Scientist: The target is a Sel1 repeat family protein from an Acidobacteriota bacterium, possibly just one domain of it.
Target sequence: MRVGRTHLLFCALALLLISLSPARADLEAGKRAYDQGDYATALKELRPMAEQGDTQAQTLLGIMYNRGRGVPFDVGQAMKWYKAAADQGNAEAQCYLGAMYLKRDTAQGLKLLKLSAQQGDADAYLILGMAYMNLKEASQDVVQADMWLRLAAEQSVPLAATQRDKLESRMSRDQVAKAAALAAAWKPTAGAGSSAKKKD
Starting nanobody, numbered sequentially along its chain: DVQLVESGGGLVQPGGSLRLSCAASESRNAFFVMAWYRQGPGEQRELVAVIFQNGFIDYADSVKGRFTISRDNAKNMVYLLMSNLRPEDTAVYYCNRGTRGPWGQGTQVTVSS

Computed backbone of the complex, before any changes:
Amino acid sequence: MRVGRTHLLFCALALLLISLSPARADLEAGKRAYDQGDYATALKELRPMAEQGDTQAQTLLGIMYNRGRGVPFDVGQAMKWYKAAADQGNAEAQCYLGAMYLKRDTAQGLKLLKLSAQQGDADAYLILGMAYMNLKEASQDVVQADMWLRLAAEQSVPLAATQRDKLESRMSRDQVAKAAALAAAWKPTAGAGSSAKKKD
Amino acid sequence: DVQLVESGGGLVQPGGSLRLSCAASESRNAFFVMAWYRQGPGEQRELVAVIFQNGFIDYADSVKGRFTISRDNAKNMVYLLMSNLRPEDTAVYYCNRGTRGPWGQGTQVTVSS
């Protein structure tokens, strides 16, 4: 009798511990459902978590709206959910939202991309480099473009290396040297969490 | 991982048009950057066009004004509309994620001279 009750207590405690960590279990279920094309289940798992502030759920829900997966395609909803995650410092969401702002509000777009870049997001480096190249900017903007492309190329982004070489072919030696120095001095914030993502 | 399948290539006369398609498999990654590359006979693979998920676009100088890249996020598709084709556009065309591999088998575009 006691063995059965003790076993039931351990099972109940195990179930309680799973319940006390619902964000991780529900998030992984939502991710798996998405990967399997079960977007109804993905939405069911991810929406409550996104509403409760989980930044990964918010980011994935934004992706679902931006692709019309389990919900109708809706850029406004995608940006809303990316903003919720970005406001909490999620580097991926800052990058996506920043890129979406580039043609709508360039200053806000660059600000968000720089916040993502401060966390070591190599996608943000690439997008910043491309943005500064295409803003038809003064010589200072060309230096910024090259700095960011150099940082992205250091992360083995093939597009960045190609664009850096193209850009540098029309820059002065002083401009290239300045961009190289800025890139060499760049230090993303330690412990921001995005570095592990980018190294994989 | 992500699989990319290019299609829509073929033989065309100078001045003609083709529309290339790239089907990407489902992924939780946003595919923020998608790009078309091409490789002519004996040449290095070169960037042709790039499109960001937000619609930001850039082109190689050699194709500006003739080629149009677009994407359909709902279908996970990227397109390259090639107009006013020239013999120097003859190449195998590849789509890619812009940041890393893998490469597909590509689609051959041949513009008769």
What is the site like?

Colleague: It is mostly helical. The binder's CDR1 lies against the target's Y34, D35, R67 and Y96, while CDR2 and nearby framework cover a greasy patch around I127, M130 and L159. All structures here are computed, and each outcome comes from comparing modelled interfaces, with nothing measured. Each step is judged against the parent, the best design so far.

Scientist: What happens with F to Y at position 52 and D to P at 58, both in CDR2?

Colleague: Predicted binding is greatly reduced. F52 rests on the target's I127 and M130, and D58 grazes N134 and Q163, but the variant cannot be placed reliably. A buried hydroxyl or a proline-distorted backbone could be responsible. The parent stays.

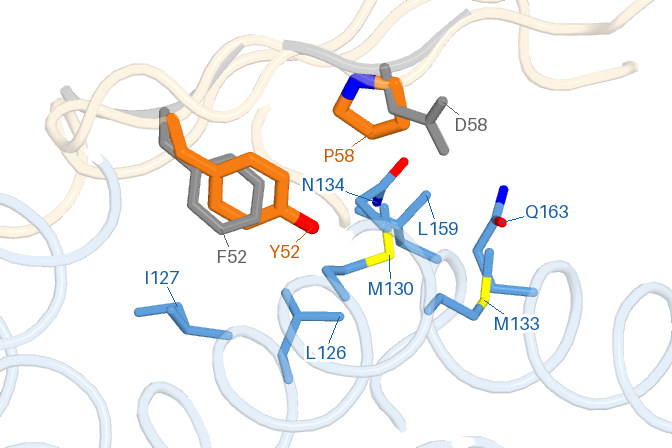
F to Y at 52 and D to P at 58, overlaid on the parent's pose near I127, M130 and N134, with old side chains gray, new ones orange and target residues blue. Throughout, dashed lines are the polar contacts of just the one model drawn; a bond that most other predictions lack is treated as absent in the text.

Scientist: And N to R at position 29, in CDR1?

Colleague: That is expected to enhance affinity greatly, and it becomes the parent. N29 only brushes the target's R67, whereas R29 makes a backbone hydrogen bond to it and a salt bridge with E92. The binder's E26 and S27 also gain hydrogen bonds to the target's Y34. Better seating of the loop probably outweighs the packing lost at binder positions 32, 52 and 56.

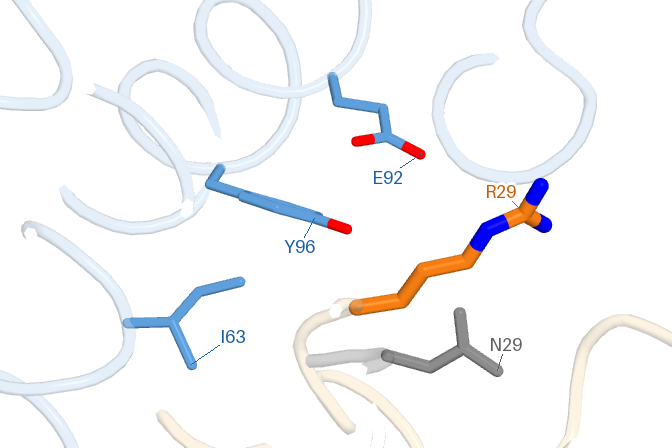
N to R at 29, with the target's I63, E92 and Y96.

Scientist: What about R to K at 29, with R to E at 97 in CDR3?

Colleague: The pair is inferior by the score and is dropped. K29 keeps the bond to R67 but trades the target's E92 for D123. Position 97 has no steady target contact with either side chain, so any effect of its charge reversal is presumably indirect. This step cannot separate the two.

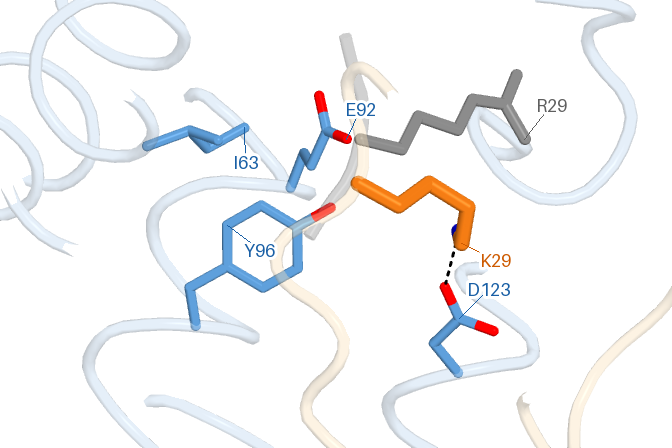
R to K at 29, with the target's E92, Y96 and D123.

Scientist: Suppose R goes to W at position 28, in CDR1?

Colleague: Predicted binding is sharply reduced, so the parent stands. R28 lies along the target's K31, Y34 and L60 and forms a salt bridge with D35. With tryptophan, no trustworthy pose emerges. The spot seems to suit a flexible chain with a positive tip better than a bulky neutral ring.

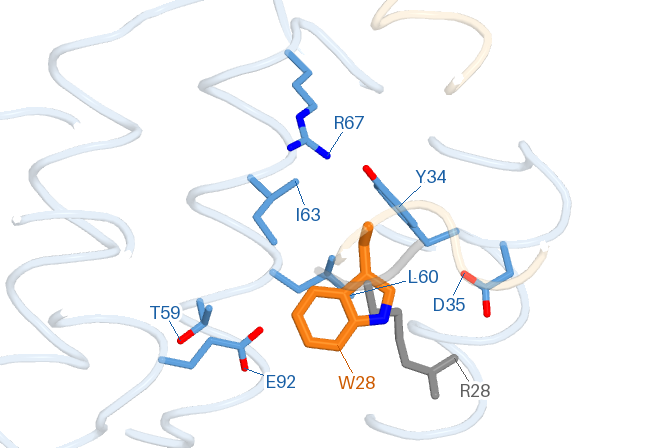
R to W at 28, with the target's Y34, D35 and L60.

Scientist: How does G to A at position 98, in CDR3, fare?

Colleague: Predicted binding is essentially unchanged, and the parent is retained. Glycine skims the target's L126 and V157 to L159. Alanine settles against L159, apparently too small a gain to register.

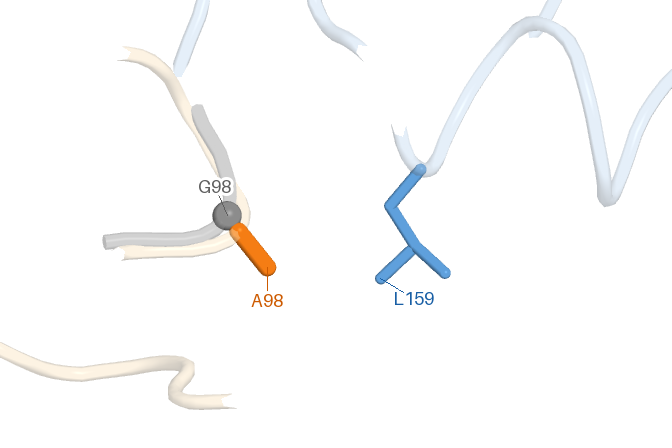
G to A at 98, beside the target's L159.

Scientist: And F to N at 31 in CDR1, with R to K at 100 in CDR3?

Colleague: They are level with the parent by the score and are not kept. F31 leans on the target's R67 and R100 on V157, while their replacements make only glancing contact. Neither original contact looks essential.

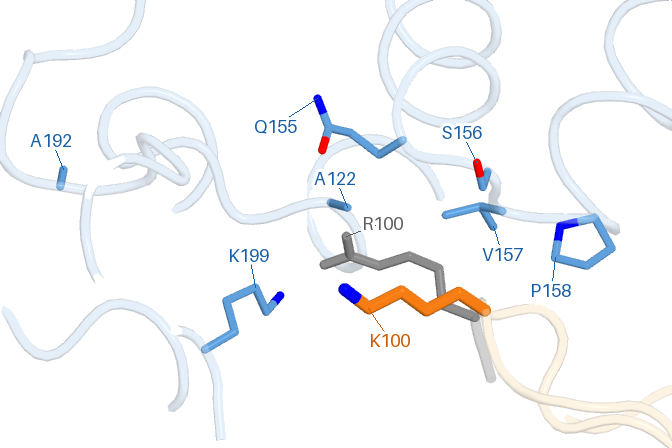
R to K at 100, near the target's Q155 to P158.

Scientist: What does G to R at 98 do?

Colleague: It is expected to reduce affinity heavily and is discarded. Unlike glycine, arginine forms a salt bridge with the target's D123 and presses against S156 and V157. But the pose shifts, and the binder loses Q53's hydrogen bond to N66 and T99's contact with D123. Since alanine is tolerated, there is probably room only for something small.

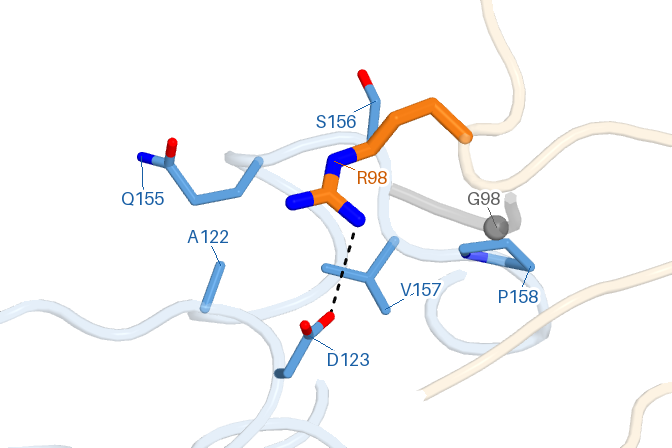
G to R at 98, with the old binder laid onto the new pose near the target's D123, S156 and V157.

Scientist: Consider F to I at 32 in CDR1, G to A at 98 and R to T at 100.

Colleague: Together they improve predicted binding and form the new parent. F32 touches the target's A99 and I127, and I32 adds Y96. A98 again meets L159, while T100 gives up the packing against V157. The branched isoleucine may fit better, especially as alanine alone is neutral, but it is not isolated.

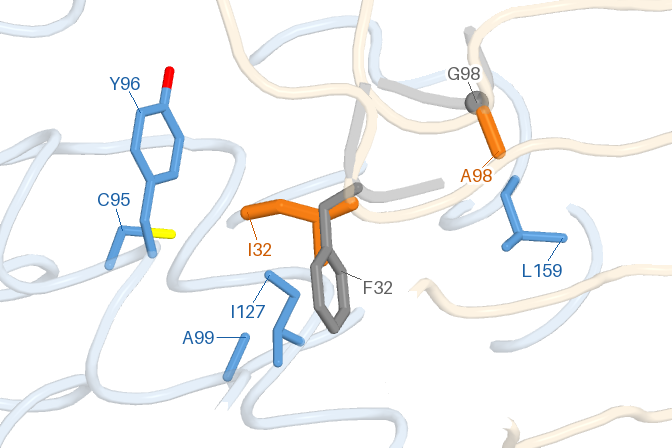
F to I at 32 and G to A at 98, with the target's Y96, I127 and L159.

Scientist: And in CDR2, F to I at 52 with G to D at 55?

Colleague: This pair is superior by the score and carries forward. In the parent, F52 rests only on the target's M130, whereas I52 also reaches I127. D55 lies against K103, an opposite charge that glycine hardly meets. The binder's V33 gains L126 and I127, although E26 and S27 each lose a hydrogen bond. Closer hydrophobic packing and charge matching could both contribute.

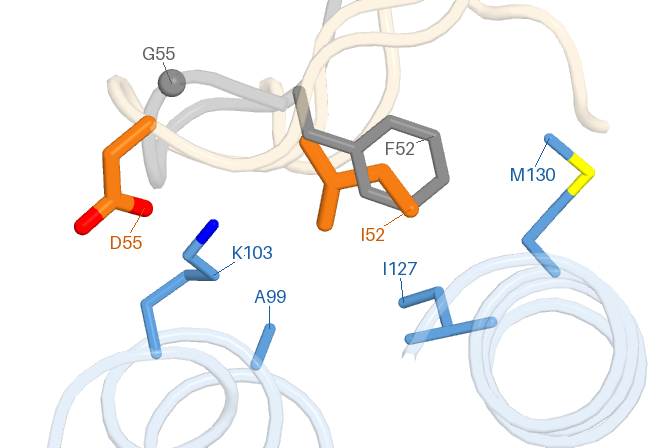
F to I at 52 and G to D at 55, with the target's K103, I127 and M130.

Scientist: What about D to V at 58, with T back to R at 100?

Colleague: Predicted binding is improved, and both join the parent. Valine nestles against the target's M130 and N134, which aspartate only grazes, plausibly extending the nonpolar contact. T100 merely brushes Q155, but R100 forms a salt bridge with D123. Either substitution could account for the gain.

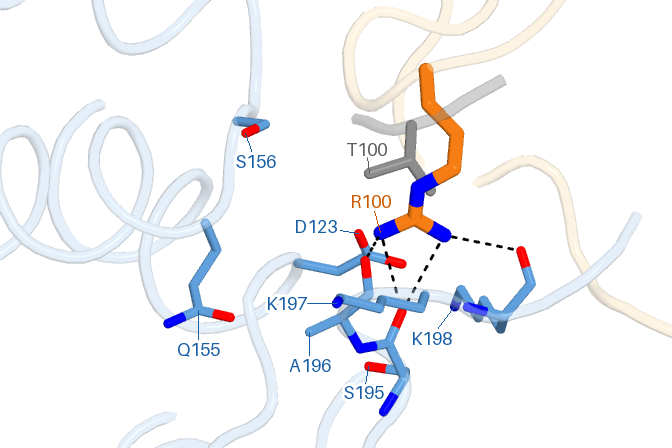
T to R at 100, with the target's D123, Q155 and S156.

Scientist: Does A to P at position 30, in CDR1, matter?

Colleague: Predicted binding hardly moves, so alanine stays. A30 touches the target's Y96 and hydrogen-bonds to it through the backbone. Proline loses that bond but adds contact with I63, perhaps an even trade.

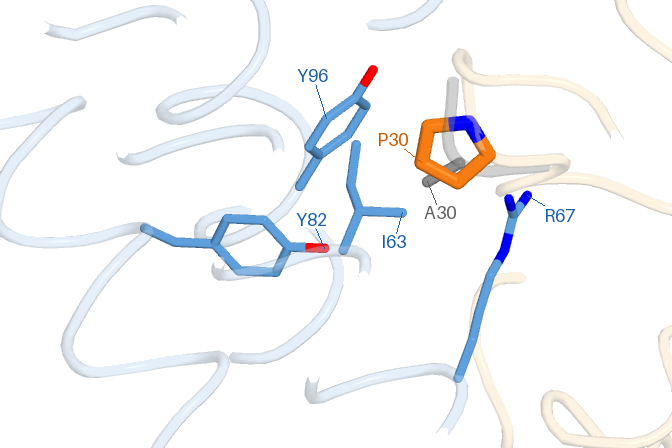
A to P at 30, with the target's I63 and Y96.

Scientist: And R to K at 97?

Colleague: No real change in affinity is expected, and the parent is kept. Both side chains are positive, and neither engages the target steadily.

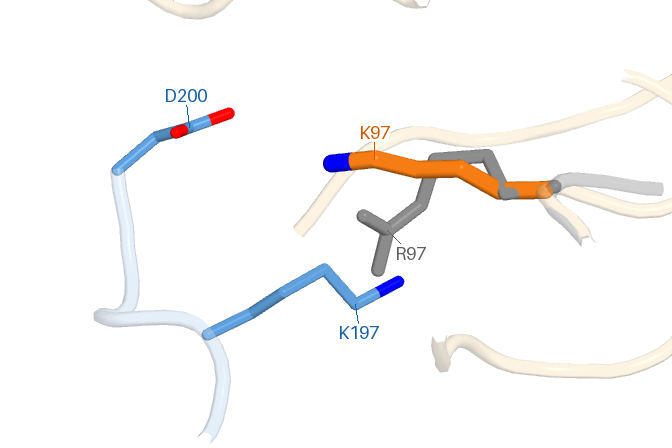
R to K at 97, with the target's K197 and D200.

Scientist: What comes of T to G at position 99, in CDR3?

Colleague: It is expected to enhance affinity and becomes the parent. Threonine contacts the target's D123 and V157, while glycine just skims P158. However, the binder's R100 now lies against V157, and V50 against M130. That V50 contact also appears in neutral steps, so my inference is that glycine helps by letting CDR3 settle.

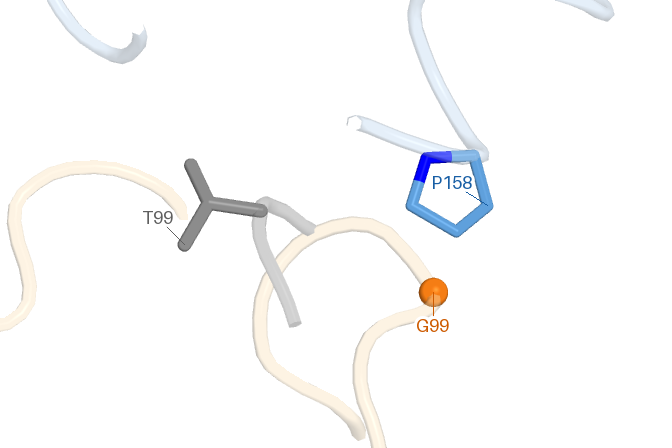
T to G at 99, with the old binder laid onto the new pose near the target's P158.

Scientist: What about R to K at 29 by itself?

Colleague: Predicted binding is about the same, so arginine remains. Both bond to the target's R67 through the backbone, and lysine regains the E92 salt bridge that R29 lacks in this parent. That casts suspicion on E97 in the earlier pair, though the parents differ.

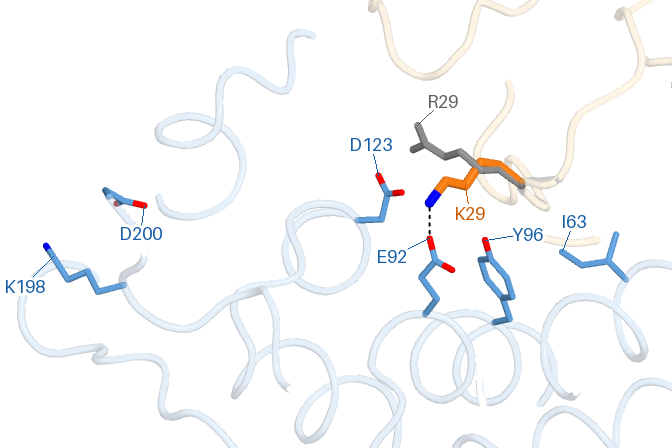
R to K at 29, with the target's I63, E92 and Y96.

Scientist: And A to S at 30?

Colleague: It ties with the parent by the score and is not adopted. Serine keeps alanine's packing and backbone bond with the target's Y96 and adds I63, to no evident benefit.

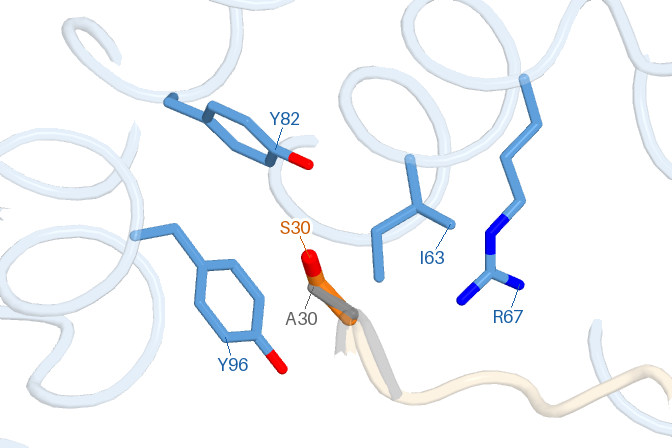
A to S at 30, with the target's I63 and Y96.

Scientist: Which design is best overall?

Colleague: The one carrying R29, I32, I52, D55, V58, A98 and G99. Its predicted binding is greatly improved over the start, and its modelled interface is confident.
Final sequence: DVQLVESGGGLVQPGGSLRLSCAASESRRAFIVMAWYRQGPGEQRELVAVIIQNDFIVYADSVKGRFTISRDNAKNMVYLLMSNLRPEDTAVYYCNRAGRGPWGQGTQVTVSS

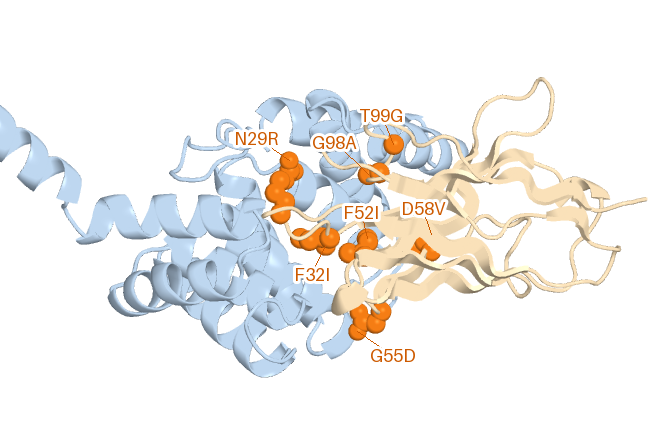
The final complex, with the target pale blue, the binder pale orange and side chains that differ from the start as orange spheres.

Scientist: So what does this target want from a binder?

Colleague: The predictions favor a charged CDR1 edge: the binder's E26 pairing with the target's R67 and R69, R28 with D35, and arginine or lysine at 29. They favor a hydrophobic centre, with I32, V33, L47, V50, I52, F56 and V58 covering the surface around the target's I127, M130 and L159. At the rim, the binder's D55 meets K103 and R100 meets D123, though neither is shown to help alone. CDR3 does best with a small residue at 98 and glycine at 99, while position 30 tolerates alanine, serine or proline. The predictions argue against tryptophan at 28, arginine at 98, tyrosine at 52 combined with proline at 58 and, less certainly, glutamate at 97.